# Minibinder mutants against an HxlR family regulator

The target is an HxlR family transcriptional regulator from Actinomycetes.

Target sequence: MNERFGSRQGAATDERVRAVFSLLSSWRTASAIGSLESGPKRFGALLREMDGVSPKVLTRTLRRLEGFGMVRRQVYPAVPAHVEYSLTKLGESVAAPLLELRFWVETNTGSLGGDGSEER

Starting binder: MSKEEIAKAIRDKLEDVSVDDHFDELADKFQDLEAYVNAGNADKIAEKFIEIAKFAKEHMDKKAIEIVKELAEISYPLIKKSSKFEELEEVIKQ

The two are predicted to dock like this:
Amino acid sequence: MNERFGSRQGAATDERVRAVFSLLSSWRTASAIGSLESGPKRFGALLREMDGVSPKVLTRTLRRLEGFGMVRRQVYPAVPAHVEYSLTKLGESVAAPLLELRFWVETNTGSLGGDGSEER
Amino acid sequence: MSKEEIAKAIRDKLEDVSVDDHFDELADKFQDLEAYVNAGNADKIAEKFIEIAKFAKEHMDKKAIEIVKELAEISYPLIKKSSKFEELEEVIKQ
Repeated sequence: MNERFGSRQGAATDERVRAVFSLLSSWRTASAIGSLESGPKRFGALLREMDGVSPKVLTRTLRRLEGFGMVRRQVYPAVPAHVEYSLTKLGESVAAPLLELRFWVETNTGSLGGDGSEER
Repeated sequence: MSKEEIAKAIRDKLEDVSVDDHFDELADKFQDLEAYVNAGNADKIAEKFIEIAKFAKEHMDKKAIEIVKELAEISYPLIKKSSKFEELEEVIKQ
């Protein structure tokens, strides 16, 4: 039997999976990925598109996405120099599942918010 | 500090910038500064520092002014031979 999933390495893998799900469950994460689907964006553009997000929260979100390989932070040292964020291929691959989940939630929120007396 | 460490400090300080309605432009200017530091172009680094300092003062953004001063001090090894260094010092002193 392969015990690596039940060992300390299995526990580390579970922690990594939980961390990724925690990141992906954040509305700010879904918003950032959604904003980047239209192409590369500067930090200021992301901040404007993600109404109400603070710079600290946006920075943390982007760093986590970058750390999991879903977002690329590209530094352009040419003149004029600038920084852009874009989706990696991995980030693009998670965008569709996230958008489908969001659509499911939006479609079914009225059903979940029914009177609750009969759910069958 | 190495230019890599200075670039990291600039990126990290973005979290401390105020959330005024000019922040989107200010955030982009700090990220441009980071990119110029990575390039190692002393004159462009000094020019961007001056631009940020003037922008922050124009908007009376006291926190941004403090951040620019701090970052300029640690960036001294990169910018001291820039032809724009004296101008930067004057802008920051005000």

Every structure and binding effect described here is a computational prediction, not a measurement.

## 1. F23L + D32Y + A35W

Introducing F23L + D32Y + A35W is predicted to lower binding. On binder helix 2, Phe23 rests against target Phe43, Leu47 and Pro55, Asp32 forms a salt bridge with target Arg42, and Ala35 fits against target Ala81 and His82. The mutant has no reliable modelled placement. Lost charge pairing and crowding are both plausible causes, and the starting binder remains the current lead.

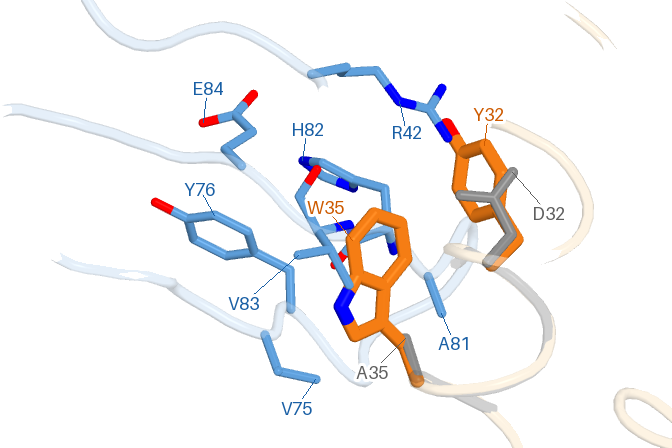
D32Y and A35W on the earlier design's pose near target Arg42, Ala81 and His82, with old side chains gray, new ones orange and target residues blue. Each close-up shows one of several predicted models, with close polar atoms joined by dashes; the description keeps to bonds found in a majority of the models.

## 2. Y36I

If Y36I is introduced, the predicted verdict for binding is impairment. Tyr36, on binder helix 2, lies against target Pro80 and Ala81 and hydrogen-bonds to the Ala81 backbone. Isoleucine has neither the ring nor the hydroxyl, which may be why this mutant finds no convincing position on the target.

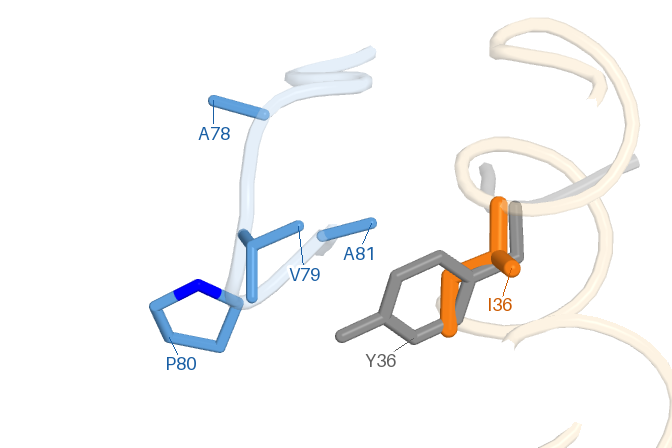
Y36I on the earlier design's pose, beside target Ala78, Val79, Pro80 and Ala81.

## 3. L14V + E34A + Y36M

There is reason to expect that L14V + E34A + Y36M makes binding weaker. The mutations shorten binder Leu14, which reaches from helix 1 to target Phe43, remove the helix 2 carboxylate that pairs with target Arg73, and again replace binder Tyr36. Any of these losses could matter, and the new contacts are too uncertain to read.

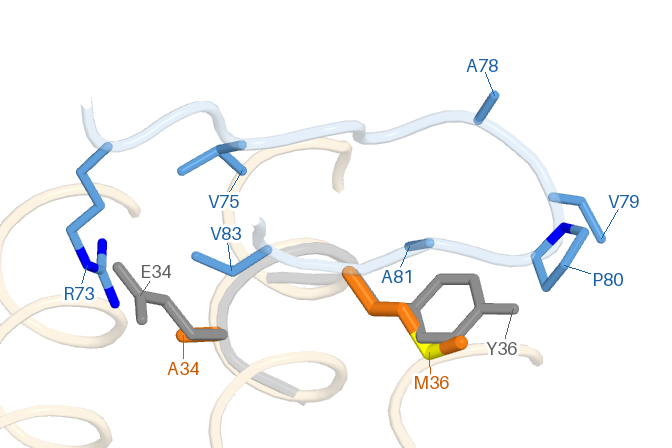
Y36M and E34A on the earlier design's pose, near target Arg73, Pro80 and Ala81.

## 4. R11E + L78V

Introducing R11E + L78V is expected to lower binding. Arg11, on binder helix 1, pairs with target Glu66 but sits close to the like charges of target Arg63 and Arg73. Binder Leu78, on helix 4, has no steady target contact, so any effect of valine there is probably indirect. The mutant's placement is uncertain, and the two effects cannot be separated.

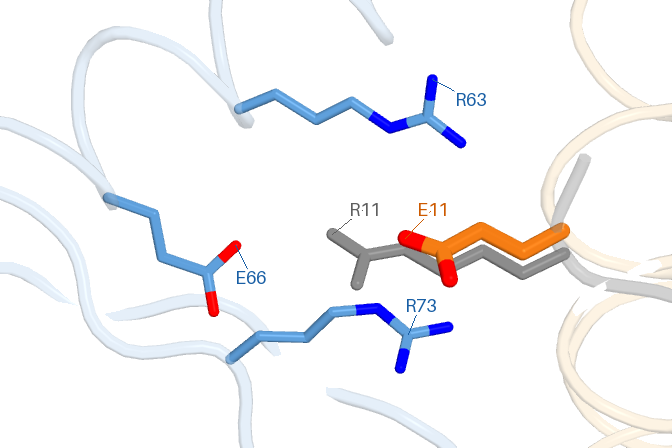
R11E with target Arg63, Glu66 and Arg73.

## 5. R11K + E15Q + E34V

With R11K + E15Q + E34V, the computed verdict for binding is impairment. Lysine keeps the positive charge at binder position 11, while glutamine neutralizes binder Glu15, a helix 1 residue touching target Thr59. Valine cannot keep the salt bridge from binder Glu34 to target Arg73. No dependable complex emerges, but removing two acids beside an arginine-rich surface is a plausible cost.

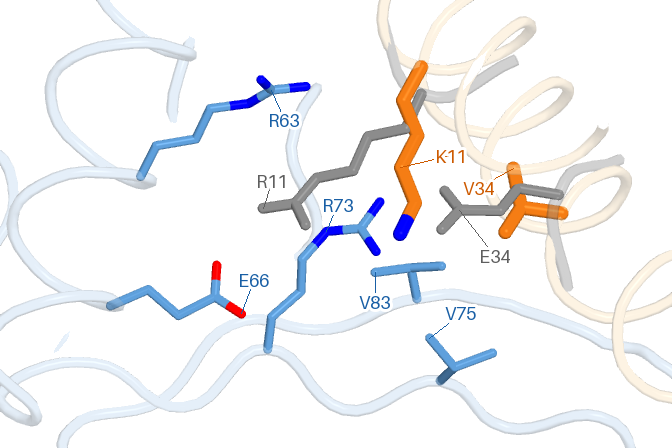
R11K and E34V on the earlier design's pose, near target Arg63, Glu66, Arg73 and Val75.

## 6. R11A + D32G

R11A + D32G can be expected to make binding weaker. The binder gives up the side chains that form salt bridges with target Glu66 and Arg42, and glycine may also loosen helix 2. The mutant cannot be placed reliably, and the starting binder is still the current lead.

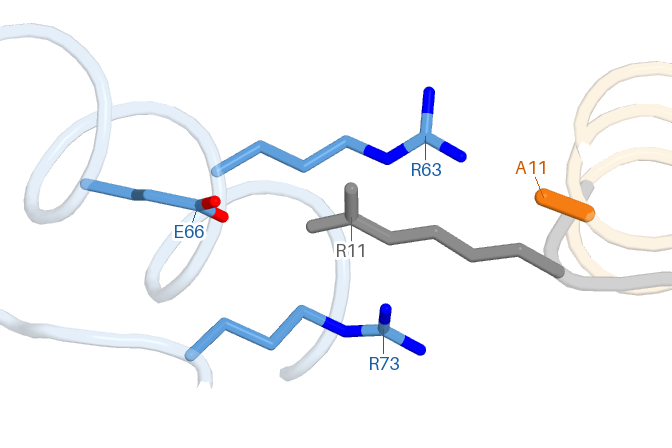
R11A on the earlier design's pose, with target Arg63, Glu66 and Arg73.

## 7. N38L

Introducing N38L is predicted to raise binding. Binder position 38, late in helix 2, touches target Val75 before and after the mutation. Leucine probably suits this nonpolar strand residue better than a polar amide does. Elsewhere, binder Asp28 gains a hydrogen bond to the backbone of target Phe43. This mutant becomes the current lead, and N38L is carried forward.

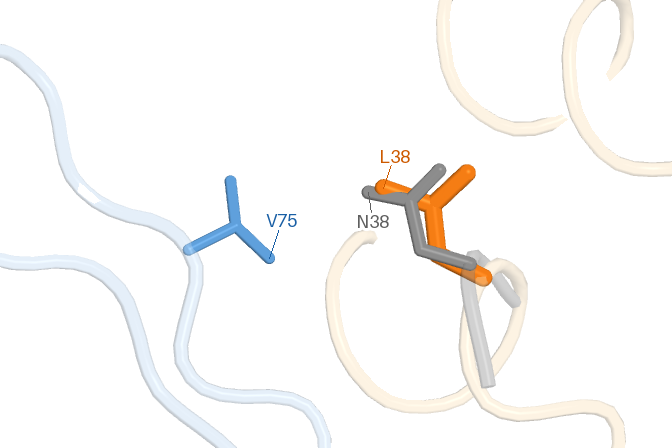
N38L beside target Val75.

## 8. R11I

If R11I is introduced, the predicted verdict for binding is severe impairment. Binder Arg11 lies along target Arg73 and pairs with target Glu66. The mutant has no well-defined position on the target, and a branched, nonpolar side chain is likely a poor match for these charged neighbors.

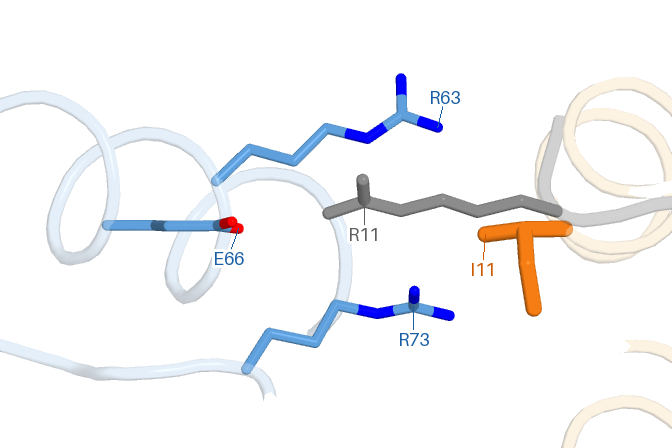
R11I on the earlier design's pose, among target Arg63, Glu66 and Arg73.

## 9. D24Q

There is reason to expect that D24Q makes binding neither stronger nor weaker. On binder helix 2, glutamine keeps aspartate's packing against target Gly44, Leu47 and Arg48 but loses the salt bridge to Arg48, which therefore appears dispensable. Binder Val19 gains contact with target Ser54, while binder Asp28 loses its hydrogen bond to target Phe43. The mutation is not kept.

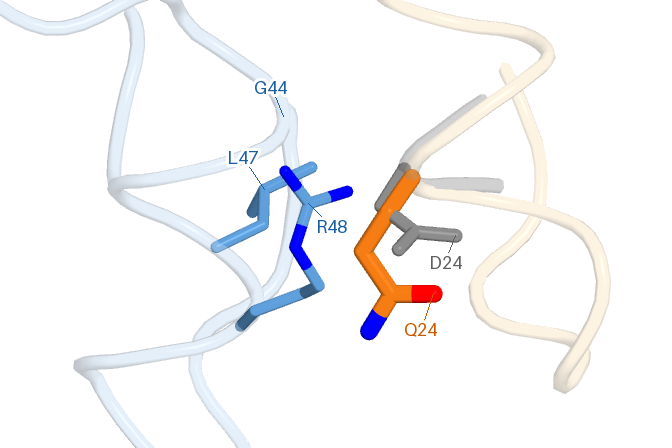
D24Q with target Gly44, Leu47 and Arg48.

## 10. Q31E + Y36A

Introducing Q31E + Y36A is predicted to lower binding sharply. Gln31, midway along binder helix 2, nestles against target Phe43 and Val83 and hydrogen-bonds to target Tyr85. Glutamate brings a charge to this largely nonpolar patch, while alanine removes the binder Tyr36 ring and hydroxyl. Either could explain the lack of a credible complex.

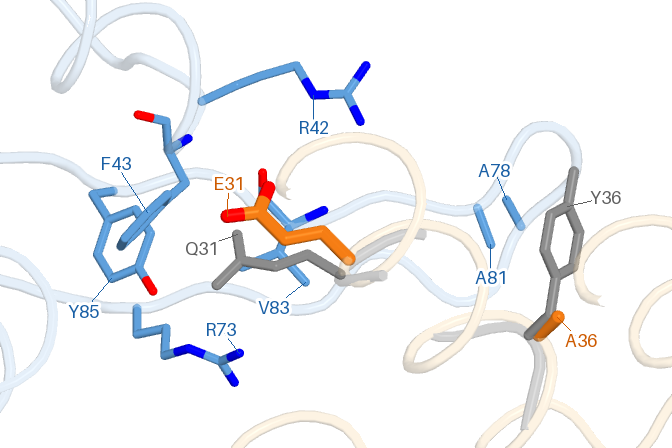
Q31E and Y36A on the earlier design's pose, near target Phe43, Ala81, Val83 and Tyr85.

## 11. D24W + A35Y

With D24W + A35Y, the computed verdict for binding is a large impairment. Bulky aromatics replace binder Asp24, which sits against the target helix at Gly44, and binder Ala35, which meets target Ala81 and His82. Crowding at either site is a reasonable guess, though no trustworthy structure confirms it.

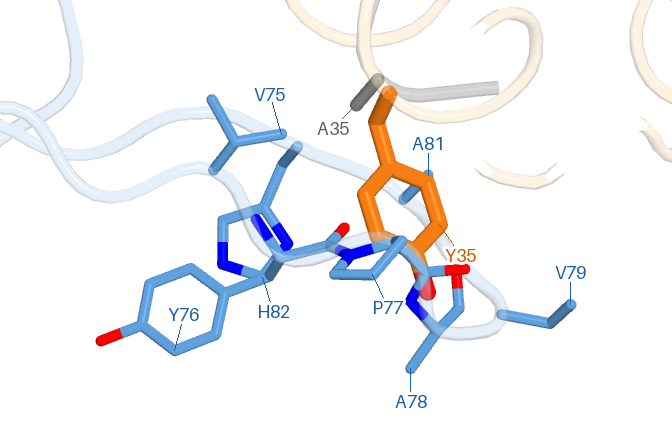
A35Y on the earlier design's pose, near target Val75, Pro77, Ala81 and His82.

## 12. Q31D

There is reason to expect that Q31D makes binding much weaker. Aspartate is charged and shorter than the binder's glutamine, so it may fit less comfortably against target Phe43, Val83 and Tyr85. Its own contacts cannot be assigned with confidence.

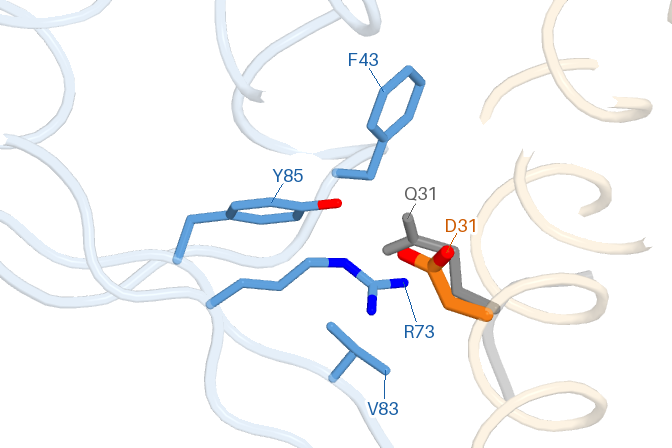
Q31D with target Phe43, Arg73, Val83 and Tyr85.

## 13. A35E

Introducing A35E is expected to lower binding greatly. A longer, charged side chain replaces the binder methyl group tucked against target Ala81 and His82, and the complex becomes ill defined. Together with the mutants carrying tryptophan or tyrosine here, this suggests that the site has little spare room.

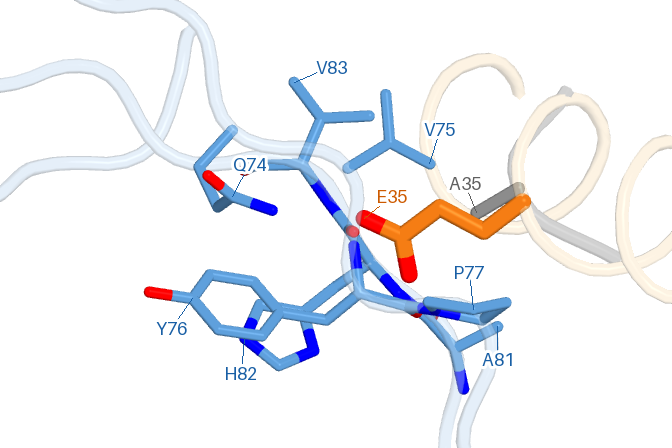
A35E on the earlier design's pose, near target Val75, Ala81, His82 and Val83.

## 14. Q31K

If Q31K is introduced, the predicted verdict for binding is severe impairment. Lysine removes the binder amide that hydrogen-bonds to target Tyr85 and would put a positive charge near target Arg73. Both may contribute, although the mutant's placement is unresolved.

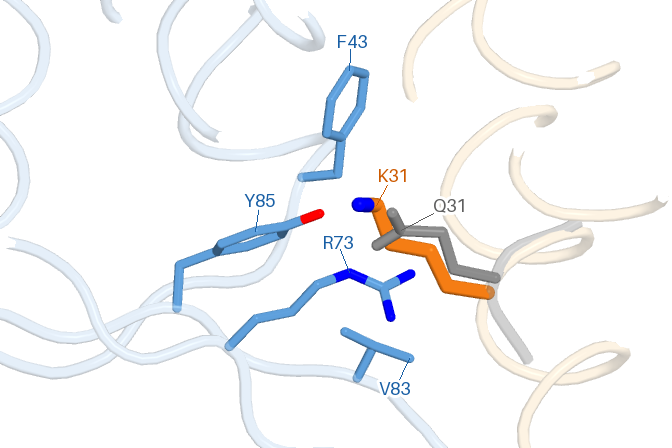
Q31K on the earlier design's pose, with target Phe43, Arg73, Val83 and Tyr85.

## 15. Q31D + K44S

Q31D + K44S can be expected to make binding weaker. Here binder Asp31 still touches target Phe43 and Val83, hydrogen-bonds to target Tyr85 and adds a salt bridge to target Arg73. However, serine loses the contact that Lys44, on binder helix 3, makes with target Val79. Binder Asp28 also loses its salt bridge to target Arg42, and binder Tyr36 no longer touches target Pro80.

The new charge pair apparently does not offset the losses. The contacts do not explain why the drop is smaller than with Q31D alone. The N38L mutant remains the current lead.

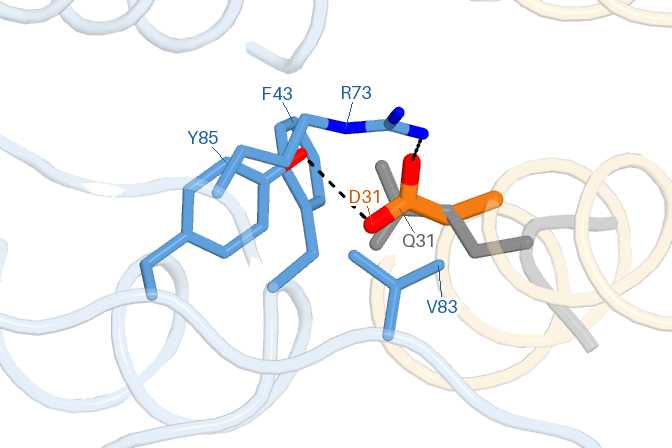
Q31D beside target Phe43, Arg73, Val83 and Tyr85.

## 16. V19D + A39G + M60K

Introducing V19D + A39G + M60K is predicted to raise binding. In a binder loop, Val19 only grazes target Ser54 and Pro55, and aspartate grazes Pro55 alone. Glycine at binder position 39 lightens the helix 2 contact with target Pro77, and binder loop position 60 has no steady target contact in either form.

These contacts do not account for the gain, and no single mutation can be credited. All three are carried forward in the current lead.

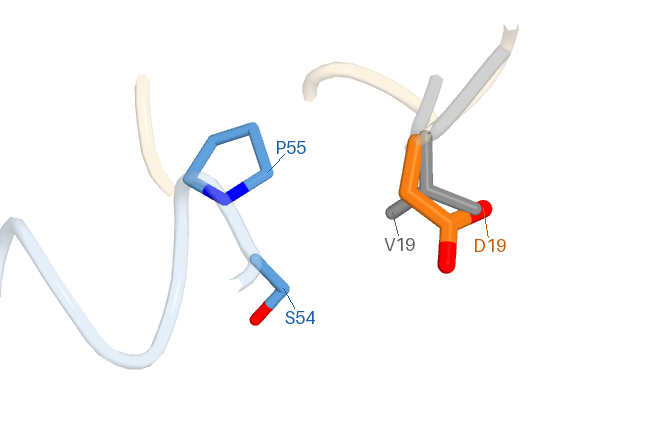
V19D near target Ser54 and Pro55.

## 17. E15S

If E15S is introduced, the predicted verdict for binding is essentially no change. Binder Glu15 rests against target Thr59, whereas serine only brushes target Lys56. The Thr59 contact seems to contribute little in this background, and the current lead keeps its glutamate.

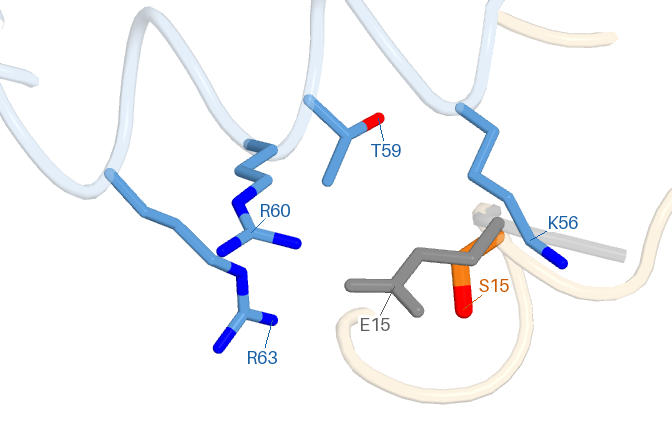
E15S with target Lys56, Thr59, Arg60 and Arg63.

## 18. R11E + F23V

There is reason to expect that R11E + F23V makes binding stronger. Binder position 11 gives up its pairing with target Glu66, but now forms salt bridges with target Arg63 and Arg73 in place of like-charge encounters. Binder Val23 keeps phenylalanine's contacts with target Leu47 and Pro55. Binder Asp19 settles against target Ser54 and Pro55, although binder Lys8 comes near the like charge of target Arg63.

Better charge matching is a plausible reason, yet R11E is also part of mutant 4, where predicted binding falls. The difference could lie in L78V, F23V or the mutations adopted in between, so R11E cannot take sole credit. Both mutations are kept.

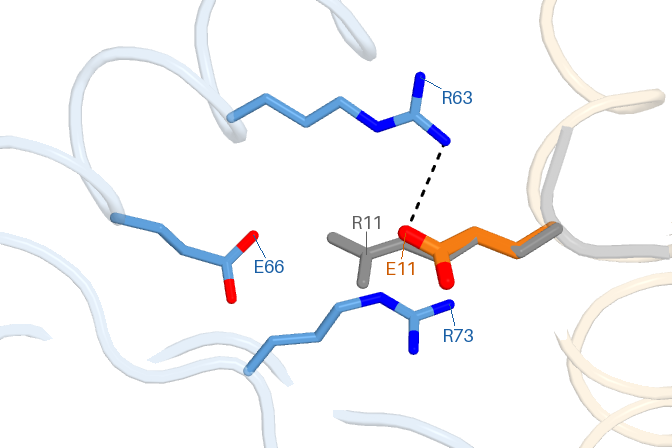
R11E among target Arg63, Glu66 and Arg73.

## The best design and what the target favors

Mutant 18 is the best design overall, with predicted binding far better than that of the starting binder. It carries R11E + V19D + F23V + N38L + A39G + M60K.

Final binder: MSKEEIAKAIEDKLEDVSDDDHVDELADKFQDLEAYVLGGNADKIAEKFIEIAKFAKEHKDKKAIEIVKELAEISYPLIKKSSKFEELEEVIKQ

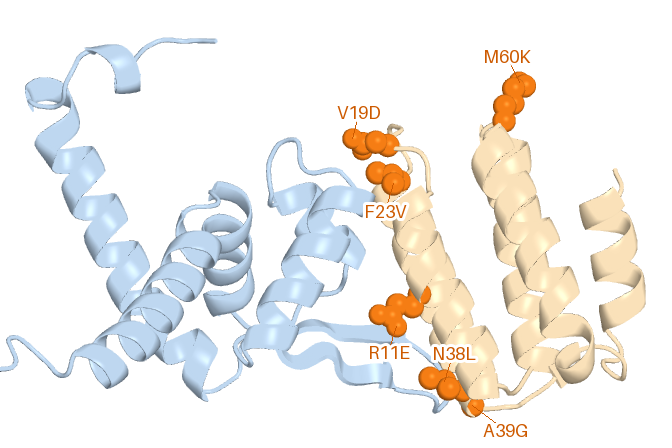
The whole final complex, with the target pale blue, the binder pale orange and side chains that differ from the start as orange spheres.

The predictions favor an interface built on binder helix 2. They call for a neutral amide at Gln31 against target Phe43, Val83 and Tyr85, and a small side chain at Ala35 against target Ala81 and His82. Binder Tyr36 supplies a ring and a hydrogen bond to target Ala81, and binder Leu38 gives target Val75 a nonpolar partner. N38L is the only improvement traced to a single mutation. Binder Leu14 and Ala27 also cover target Phe43, and valine appears sufficient at binder position 23.

Around this center, the predictions favor acids facing the target's arginines. Binder Glu11, Asp12, Glu15 and Glu34 meet the patch formed by target Arg60, Arg63 and Arg73, and binder Asp32 pairs with target Arg42. Support for these acids comes from modelled contacts and combined mutations, and not every charge is needed, since E15S and D24Q are each about neutral where tried.

The changes to avoid are a charge of either sign at binder position 31, larger side chains at 35, replacement of the tyrosine at 36 and isoleucine at 11. Removing the acid at binder position 32 or 34 also looks unfavorable, though both changes are tested only alongside others.